Point mutations in a minibinder against a peptidase propeptide and YPEB domain-containing protein

The target is a peptidase propeptide and YPEB domain-containing protein from Comamonadaceae.

Target sequence: MQKSRIFFGLASAGTLLALATAWMHSALDVTATQADKVMEPTEQETSKSLCGQFHLDLEQFNRKLRGSTSIPIKRWSEYPWLPCYYAARVDGIEYRLRLGGLVEIRGTDDHVREYRHWQD

Starting binder sequence: QSFISLLEKQDQQEEPSDEIIIQLKGFLKGIVPPELFKRFEKQVKDNKDDKEFKKRLKEFLKKLKKLIKSDVDDDEEFKEITIKLLKEFLNQ

The predicted pose of the binder on its target:
């Protein structure tokens, strides 16, 4: 009568593995060795002022990038689009931390592969 | 200002604002084929003072708002519908 306990243990282990796999798929495993600030053209003085006060060093860039959470592409519309970001390129992929909370992950074709949300 | 907040205000405005056009260009550049984006940029530039064009652009923005608020959550489906809407706008 010991076989039923073995089946229960195997089912539980499979469930735990699946949950751990799903959890790991949401995490971003990337480390940039350089991140540069980019200013997009704007005539709006408020945007220039906010962007001028936006500063990240490399450690902050990597911490915020890794701490970001994935969002559906259409939800980009819920975040301010300010004309500045910090950008890094790792293995051909560009990572942008845009002021206002949007992360843009762009492929070699400059198309968006994923949006994420970052916060202070 | 977020894009969705600009879209909510757009119904009260006769013309699309410069800010919503800037954000729209940034968004479209990242998700539509480059040839379609170049056509969009050219039409916006060539029709800067054309009231009928701005009416068409306002209708495009209304359709885009409806898509953003819809139940379409799949990224590839969202991109495909966005491209379809843009083609319809450009071919009018």
């Amino acid at each position: 009568m010991q076989k039923s306990r073995i089946f229960f243990g195997l089912a539980s282990a499979g469930t735990l593995l699946a949950l751990a796999t799903a959890w790991m798929h949401s995490a971003l495993d990337v480390t940039a060795t350089q991140a540069d600030k980019v200013m997009e053209p704007t005539e709006q003085e408020t945007s220039k002022s906010l962007c001028g006060q936006f500063h990240l060093d490399l450690e902050q860039f990597n911490r915020k990038l890794r701490g970001s959470t994935s969002i559906p592409i259409k939800r980009w519309s819920e975040y301010p689009w300010l004309p500045c970001y910090y950008a890094a390129r790792v293995d051909g992929i560009e990572y942008r931390l845009r002021l206002g909370g949007l992360v843009e992950i762009r492929g070699t074709d400059d198309h968006v592969r994923e949006y994420r949300h970052w916060q202070d | 200002q977020s894009f969705i907040s600009l879209l909510e205000k757009q119904d009260q405005q006769e013309e699309p604002s410069d800010e919503i056009i800037i954000q729209l260009k940034g968004f479209l550049k990242g998700i539509v084929p480059p040839e379609l984006f170049k056509r969009f940029e050219k039409q916006v530039k060539d029709n800067k003072d054309d009231k009928e064009f701005k009416k068409r652009l306002k209708e495009f923005l209304k359709k885009l708002k409806k898509l953003i608020k819809s139940d379409v959550d799949d990224d590839e489906e969202f991109k495909e519908i966005t491209i379809k809407l843009l083609k319809e706008f450009l071919n009018q």

All structures and binding effects described here are computational predictions, and none comes from experimental measurement.

(1) Under the binder mutation Phe78Arg, interaction with the target is predicted to be strongly disfavoured relative to the starting design. Phe78, in binder helix 5, rests against target Ile73 and Lys74. The variant cannot be placed reliably on the target, so its contacts are unknown. A likely cause of the loss is that arginine removes a hydrophobic ring and brings a positive charge close to that of Lys74. The starting design remains the running best.

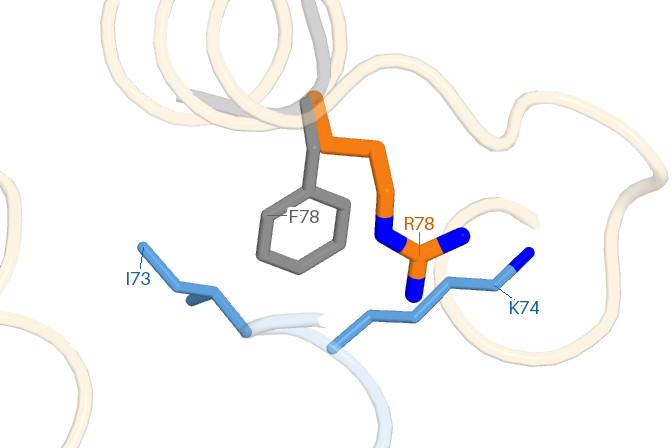
Phe78Arg, overlaid on the starting design's pose, with the old side chain in gray, the new one in orange, and target Ile73 and Lys74 in blue. Only one of the repeated predictions is pictured each time, with dashes for its possible hydrogen bonds; a bond that most other predictions lack is treated as absent in the text.

(2) The computed verdict on Gly30Phe is greatly reduced binding. Gly30, in binder helix 2, forms a main-chain hydrogen bond with the backbone of target Val112. Phenylalanine lies against target Arg106 and Val112, but that bond disappears. Glycine probably lets the two backbones approach more closely than a residue with a sizeable side chain can, and the added contact does not make up the difference.

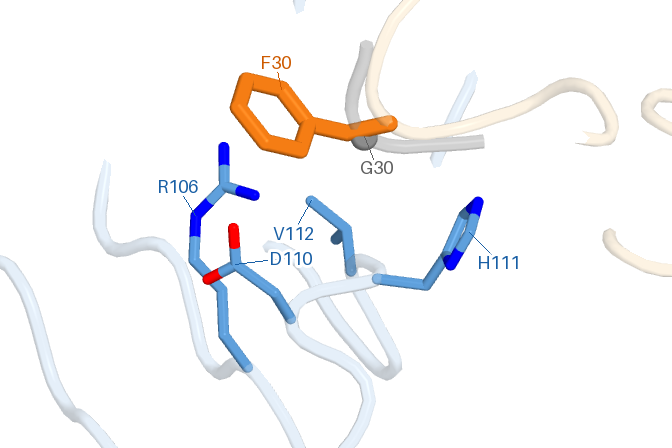
Gly30Phe beside target Arg106, Asp110, His111 and Val112.

(3) With Phe27Gln, the binder is expected to bind the target less avidly. Phe27, also in helix 2, sits against target Trp76. Glutamine keeps that contact, reaches target Trp81 and hydrogen-bonds to target Tyr115. The poorer result despite these additions suggests that this aromatic patch prefers a nonpolar partner, perhaps because an amide must give up its bonds to water on entering it.

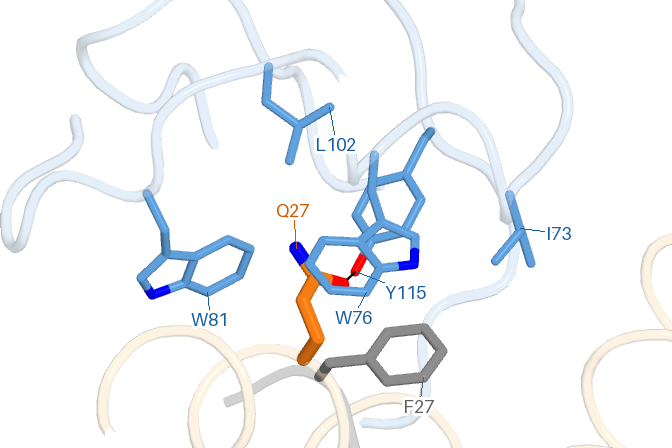
Phe27Gln among target Ile73, Trp76, Trp81, Leu102 and Tyr115.

(4) With Gly30Glu installed, the design is predicted to be an inferior binder. Glutamate forms a salt bridge with target Arg106, touches target Val112 and hydrogen-bonds to its backbone. However, the original bond between the two main chains is lost, as is the hydrogen bond from the backbone of binder Val32 to target His111. The penalty is smaller than with phenylalanine, possibly because the charge pairing partly compensates, but both results point to a need for close backbone approach. Gly30 stays.

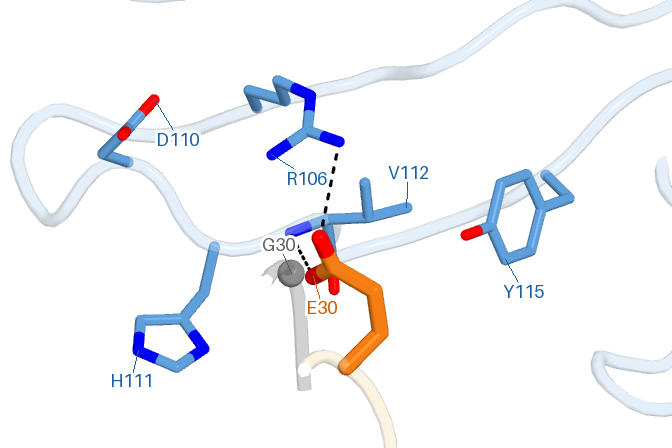
Gly30Glu with target Arg106, Asp110, His111, Val112 and Tyr115.

(5) The Val72Met variant is assessed as inconsequential for predicted binding. This binder loop residue hydrogen-bonds to target Lys74 through its backbone, which methionine does as well as valine. The neighbouring binder residue Asp73 gains a contact with target Pro72, without evident benefit. The mutation is not carried forward.

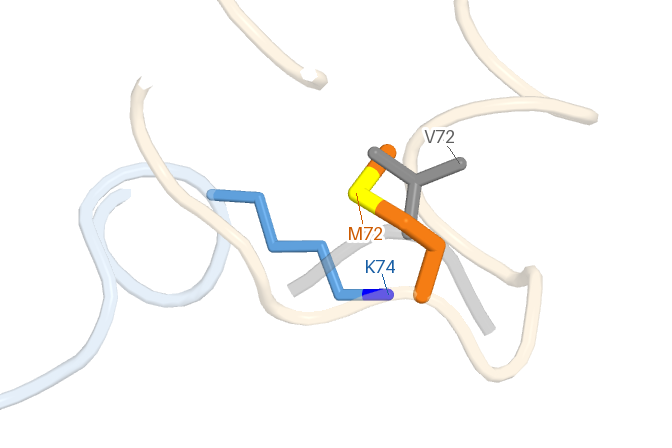
Val72Met next to target Lys74.

(6) Under Phe27Met, the modelled interaction with the target is essentially unaffected. Methionine meets target Trp76 as phenylalanine does. Taken with the glutamine result, this suggests that hydrophobic character matters more at binder position 27 than an aromatic ring. The running best keeps Phe27.

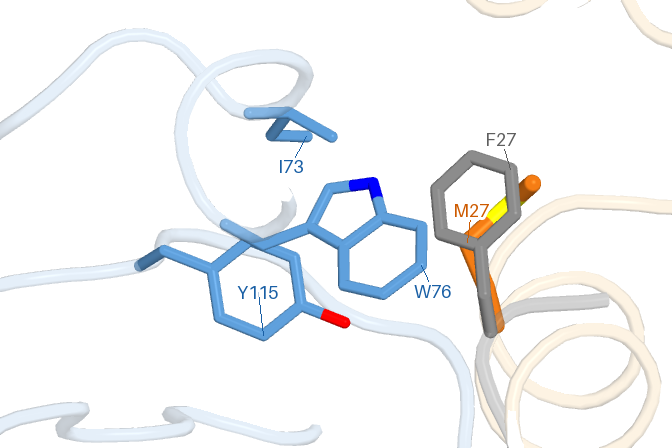
Phe27Met with target Ile73, Trp76 and Tyr115.

(7) The predicted verdict on Asp75Met is sharply reduced binding. Asp75, in binder helix 5, leans on target Ile73 and hydrogen-bonds to its backbone. Methionine still touches Ile73 and extends to target Arg113 and Tyr115, while binder Ile4 picks up a contact with target Glu78, but the hydrogen bond is gone. The short, polar aspartate appears to provide an anchor that broader nonpolar contact cannot replace, and it is retained.

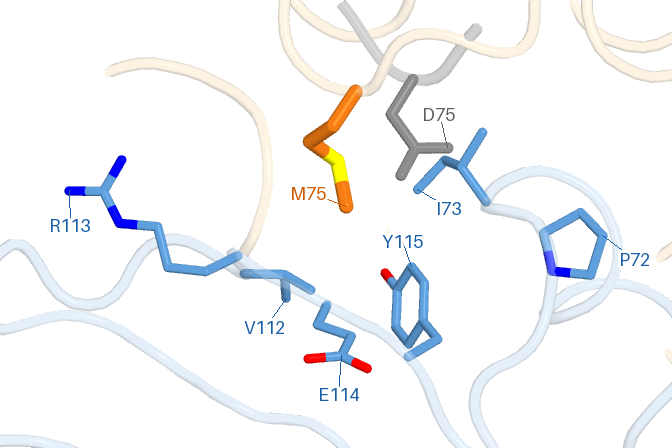
Asp75Met near target Pro72, Ile73, Arg113 and Tyr115.

(8) With Phe78Trp, the prediction is that the binder holds the target less avidly. Tryptophan maintains the contact with target Lys74 but loses the one with target Ile73. Its larger double ring probably cannot settle where the phenyl ring does, so being aromatic seems insufficient at this position. The running best is unchanged.

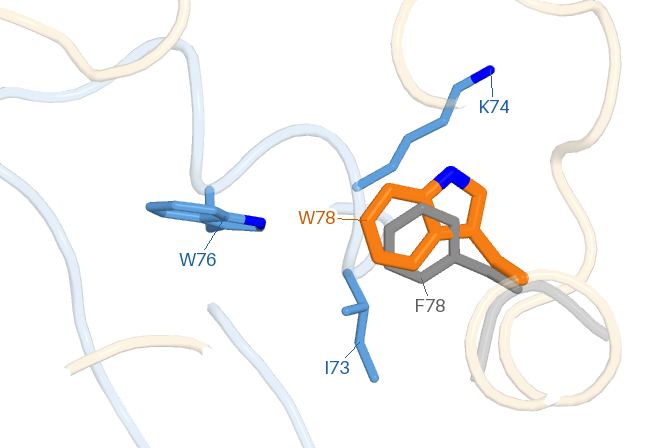
Phe78Trp beside target Ile73, Lys74 and Trp76.

(9) With Ile4Thr installed, the design is modelled as a roughly equivalent binder. Ile4, in binder helix 1, lies against target Ser77, and their backbones share a hydrogen bond. Threonine preserves that bond and exchanges the packing for further hydrogen bonding to the side chain and backbone of Ser77. The trade appears even, plausibly because the new bonds replace ones that these groups would otherwise make with water. Ile4 is kept.

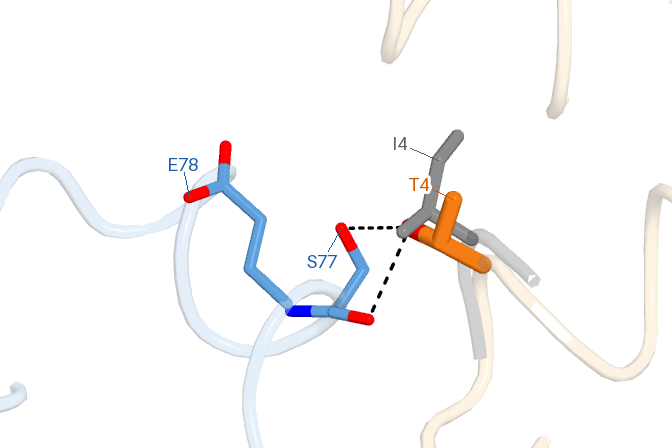
Ile4Thr with target Ser77 and Glu78.

(10) The Ser70Gln variant is judged detrimental to predicted binding. Serine and glutamine at this binder loop position both hydrogen-bond to target Lys74 through the backbone, so the contacts do not account for the loss. The mutation is dropped.

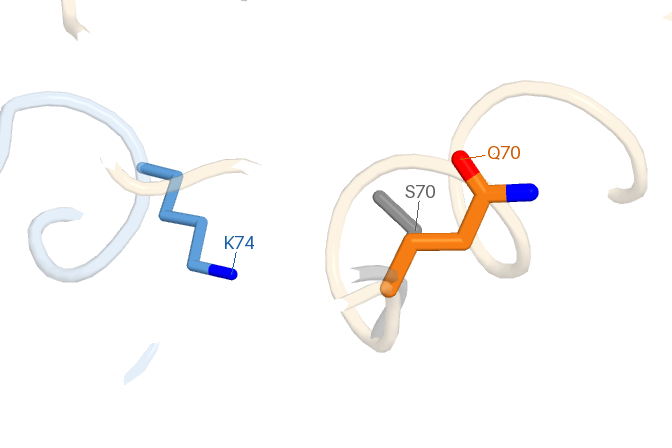
Ser70Gln alongside target Lys74.

(11) Under Phe3Trp, interaction with the target is computed to be disfavoured. In binder helix 1, either residue nestles against target Trp76 and Ser77 and makes a main-chain hydrogen bond with the backbone of Ser77. The bulkier indole may fit less comfortably, although the unchanged contacts offer no direct explanation. Phe3 stays in the running best.

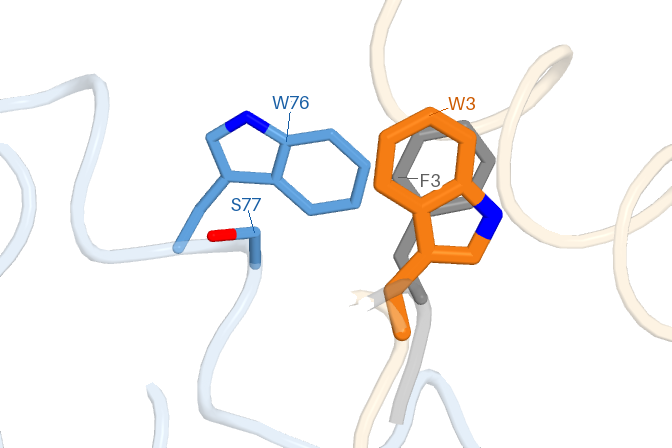
Phe3Trp next to target Trp76 and Ser77.

(12) The verdict on Phe78Tyr is essentially unchanged predicted binding. Tyrosine retains the contacts with both target Ile73 and Lys74. Set beside the arginine and tryptophan variants, this suggests that the site suits an uncharged, six-membered aromatic ring, with or without a hydroxyl group. The variant offers no gain and is not adopted.

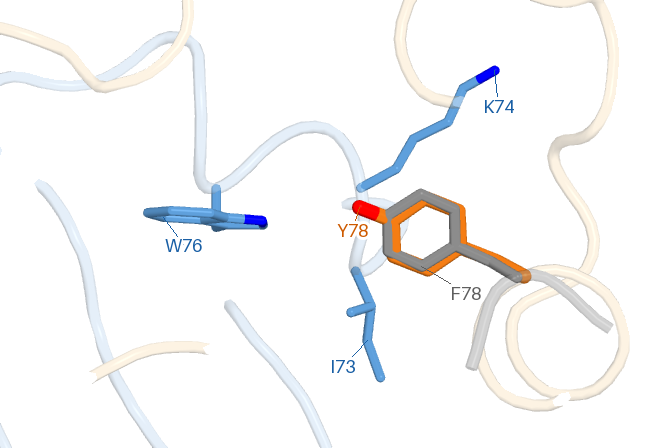
Phe78Tyr with target Ile73, Lys74 and Trp76.

(13) With Glu19Gly, the binder is expected to bind the target much as before. Glu19, in binder helix 2, only grazes target Gln44, and glycine makes no lasting contact with the target. So marginal an interaction probably contributes little. The starting design is still the running best.

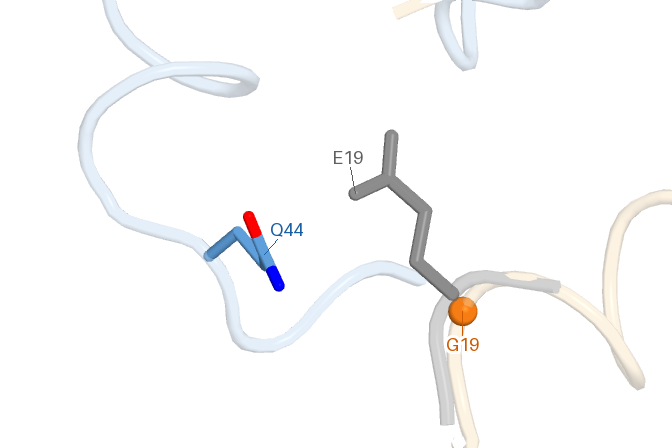
Glu19Gly and target Gln44.

(14) With Ile68Leu installed, the design is predicted to be a superior binder. Ile68, in binder helix 4, contacts target Ser77, whereas leucine touches both Ser77 and target Lys74. The two side chains are isomers, so shape is the likely cause: moving the branch one carbon away from the backbone may let leucine meet the hydrocarbon portion of the lysine. This variant becomes the running best.

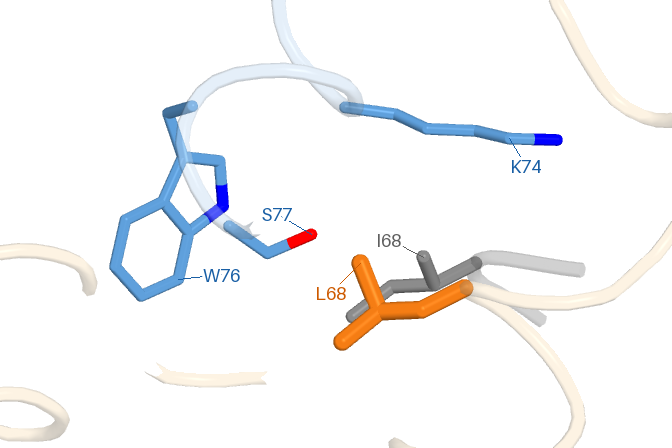
Ile68Leu near target Lys74, Trp76 and Ser77.

(15) The Leu64Phe variant, built on Ile68Leu, is assessed as beneficial for predicted binding. Leu64, a turn away in binder helix 4, has no persistent contact with the target, while phenylalanine reaches target Trp76. Binder Phe27 also gains contacts with target Ile73 and Tyr115. The new ring seems to fill out a hydrophobic cluster around Trp76, and the benefit may come from its own contact, from better seating of Phe27, or from both. The running best now carries Leu64Phe and Ile68Leu.

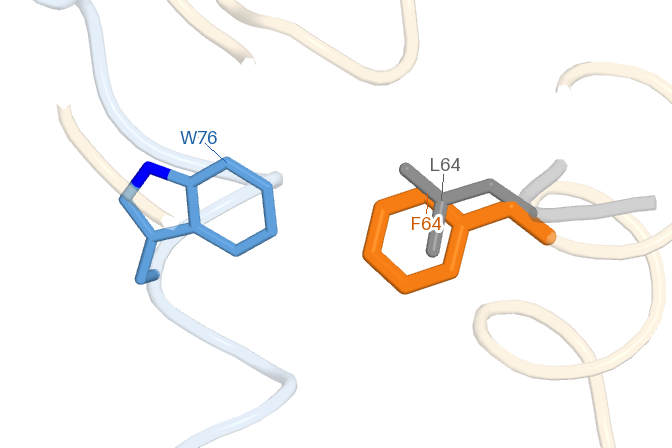
Leu64Phe beside target Trp76.

(16) Under Glu19Asp, interaction with the target is predicted to be largely unaffected. In the current running best, binder Glu19 hydrogen-bonds to target Gln44, and aspartate does the same. The shorter side chain carries the same carboxylate and apparently still has enough reach. Glu19 is retained.

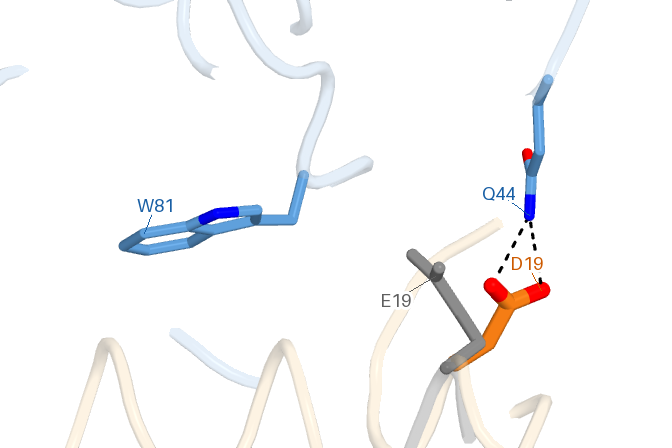
Glu19Asp with target Gln44 and Trp81.

(17) The modelled verdict on Lys84Glu is no appreciable change in binding. Neither lysine nor glutamate at this position in binder helix 5 engages the target in a sustained way. The charge reversal is probably too far from the interface to matter, and it is not carried forward.

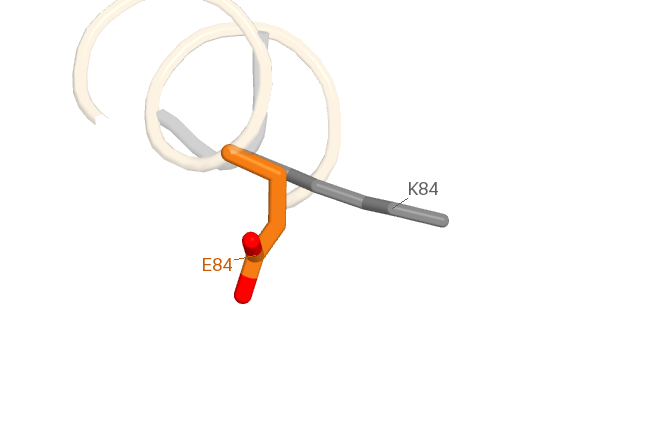
Lys84Glu, with no target residue near enough to be drawn.

(18) With Ser70Ala, the binder is expected to hold the target about as well as before. The hydrogen bond from the binder backbone to target Lys74 persists, suggesting that the serine hydroxyl is dispensable. Since glutamine fares worse here, a small residue may suit the loop, although that variant was made before the helix 4 mutations. Ser70 is kept.

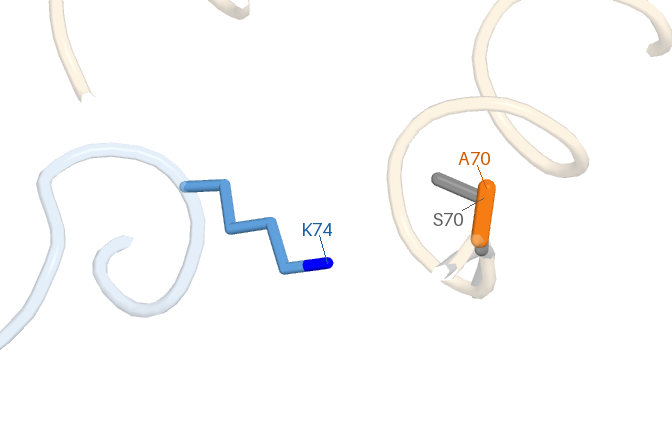
Ser70Ala next to target Lys74.

The best design overall combines Leu64Phe and Ile68Leu. It is predicted to bind better than the starting design, and its interface is modelled with confidence.

Final binder sequence: QSFISLLEKQDQQEEPSDEIIIQLKGFLKGIVPPELFKRFEKQVKDNKDDKEFKKRLKEFLKKFKKLLKSDVDDDEEFKEITIKLLKEFLNQ

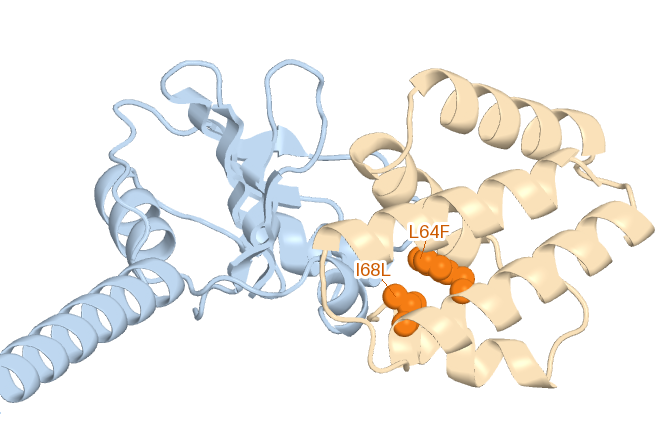
The final complex, with the target in pale blue, the binder in pale orange, and the side chains introduced by Leu64Phe and Ile68Leu as orange spheres.

The predictions favour a binder that covers the helical target residues Ile73, Lys74, Trp76 and Ser77 with well-fitted hydrophobic side chains. Target Trp76 is met by binder Phe3, Phe27 and Phe64, and target Ile73 by binder Phe27, Ile31 and Phe78, while binder Leu68 spans target Lys74 and Ser77. On the binder, phenylalanine is preferred to leucine at position 64, and leucine to isoleucine at 68. In the starting design, position 27 accepts phenylalanine or methionine, and position 78 phenylalanine or tyrosine.

Around this core, the predictions favour keeping the polar anchors, particularly binder Gly30 against the backbone of target Val112 and binder Asp75 against the backbone of target Ile73. Target Lys74 is held by the backbones of binder residues 70 and 72 and by a salt bridge with binder Asp73, whose contribution no variant tests. The backbones of binder residues 3 and 4 bond to target Ser77. There is some freedom at binder positions 4, 19, 72 and 84, where the substitutions tried are neutral, and position 70 accepts serine or alanine.

The changes to avoid in the binder, according to the predictions, are a sizeable side chain at 30, methionine in place of the hydrogen-bonding aspartate at 75, arginine at 78, tryptophan at 3 or 78, and glutamine at 27 or 70. Extra contacts alone are a poor guide on this target: variants that gain them at the cost of an anchoring hydrogen bond or a hydrophobic core residue are predicted to bind less well.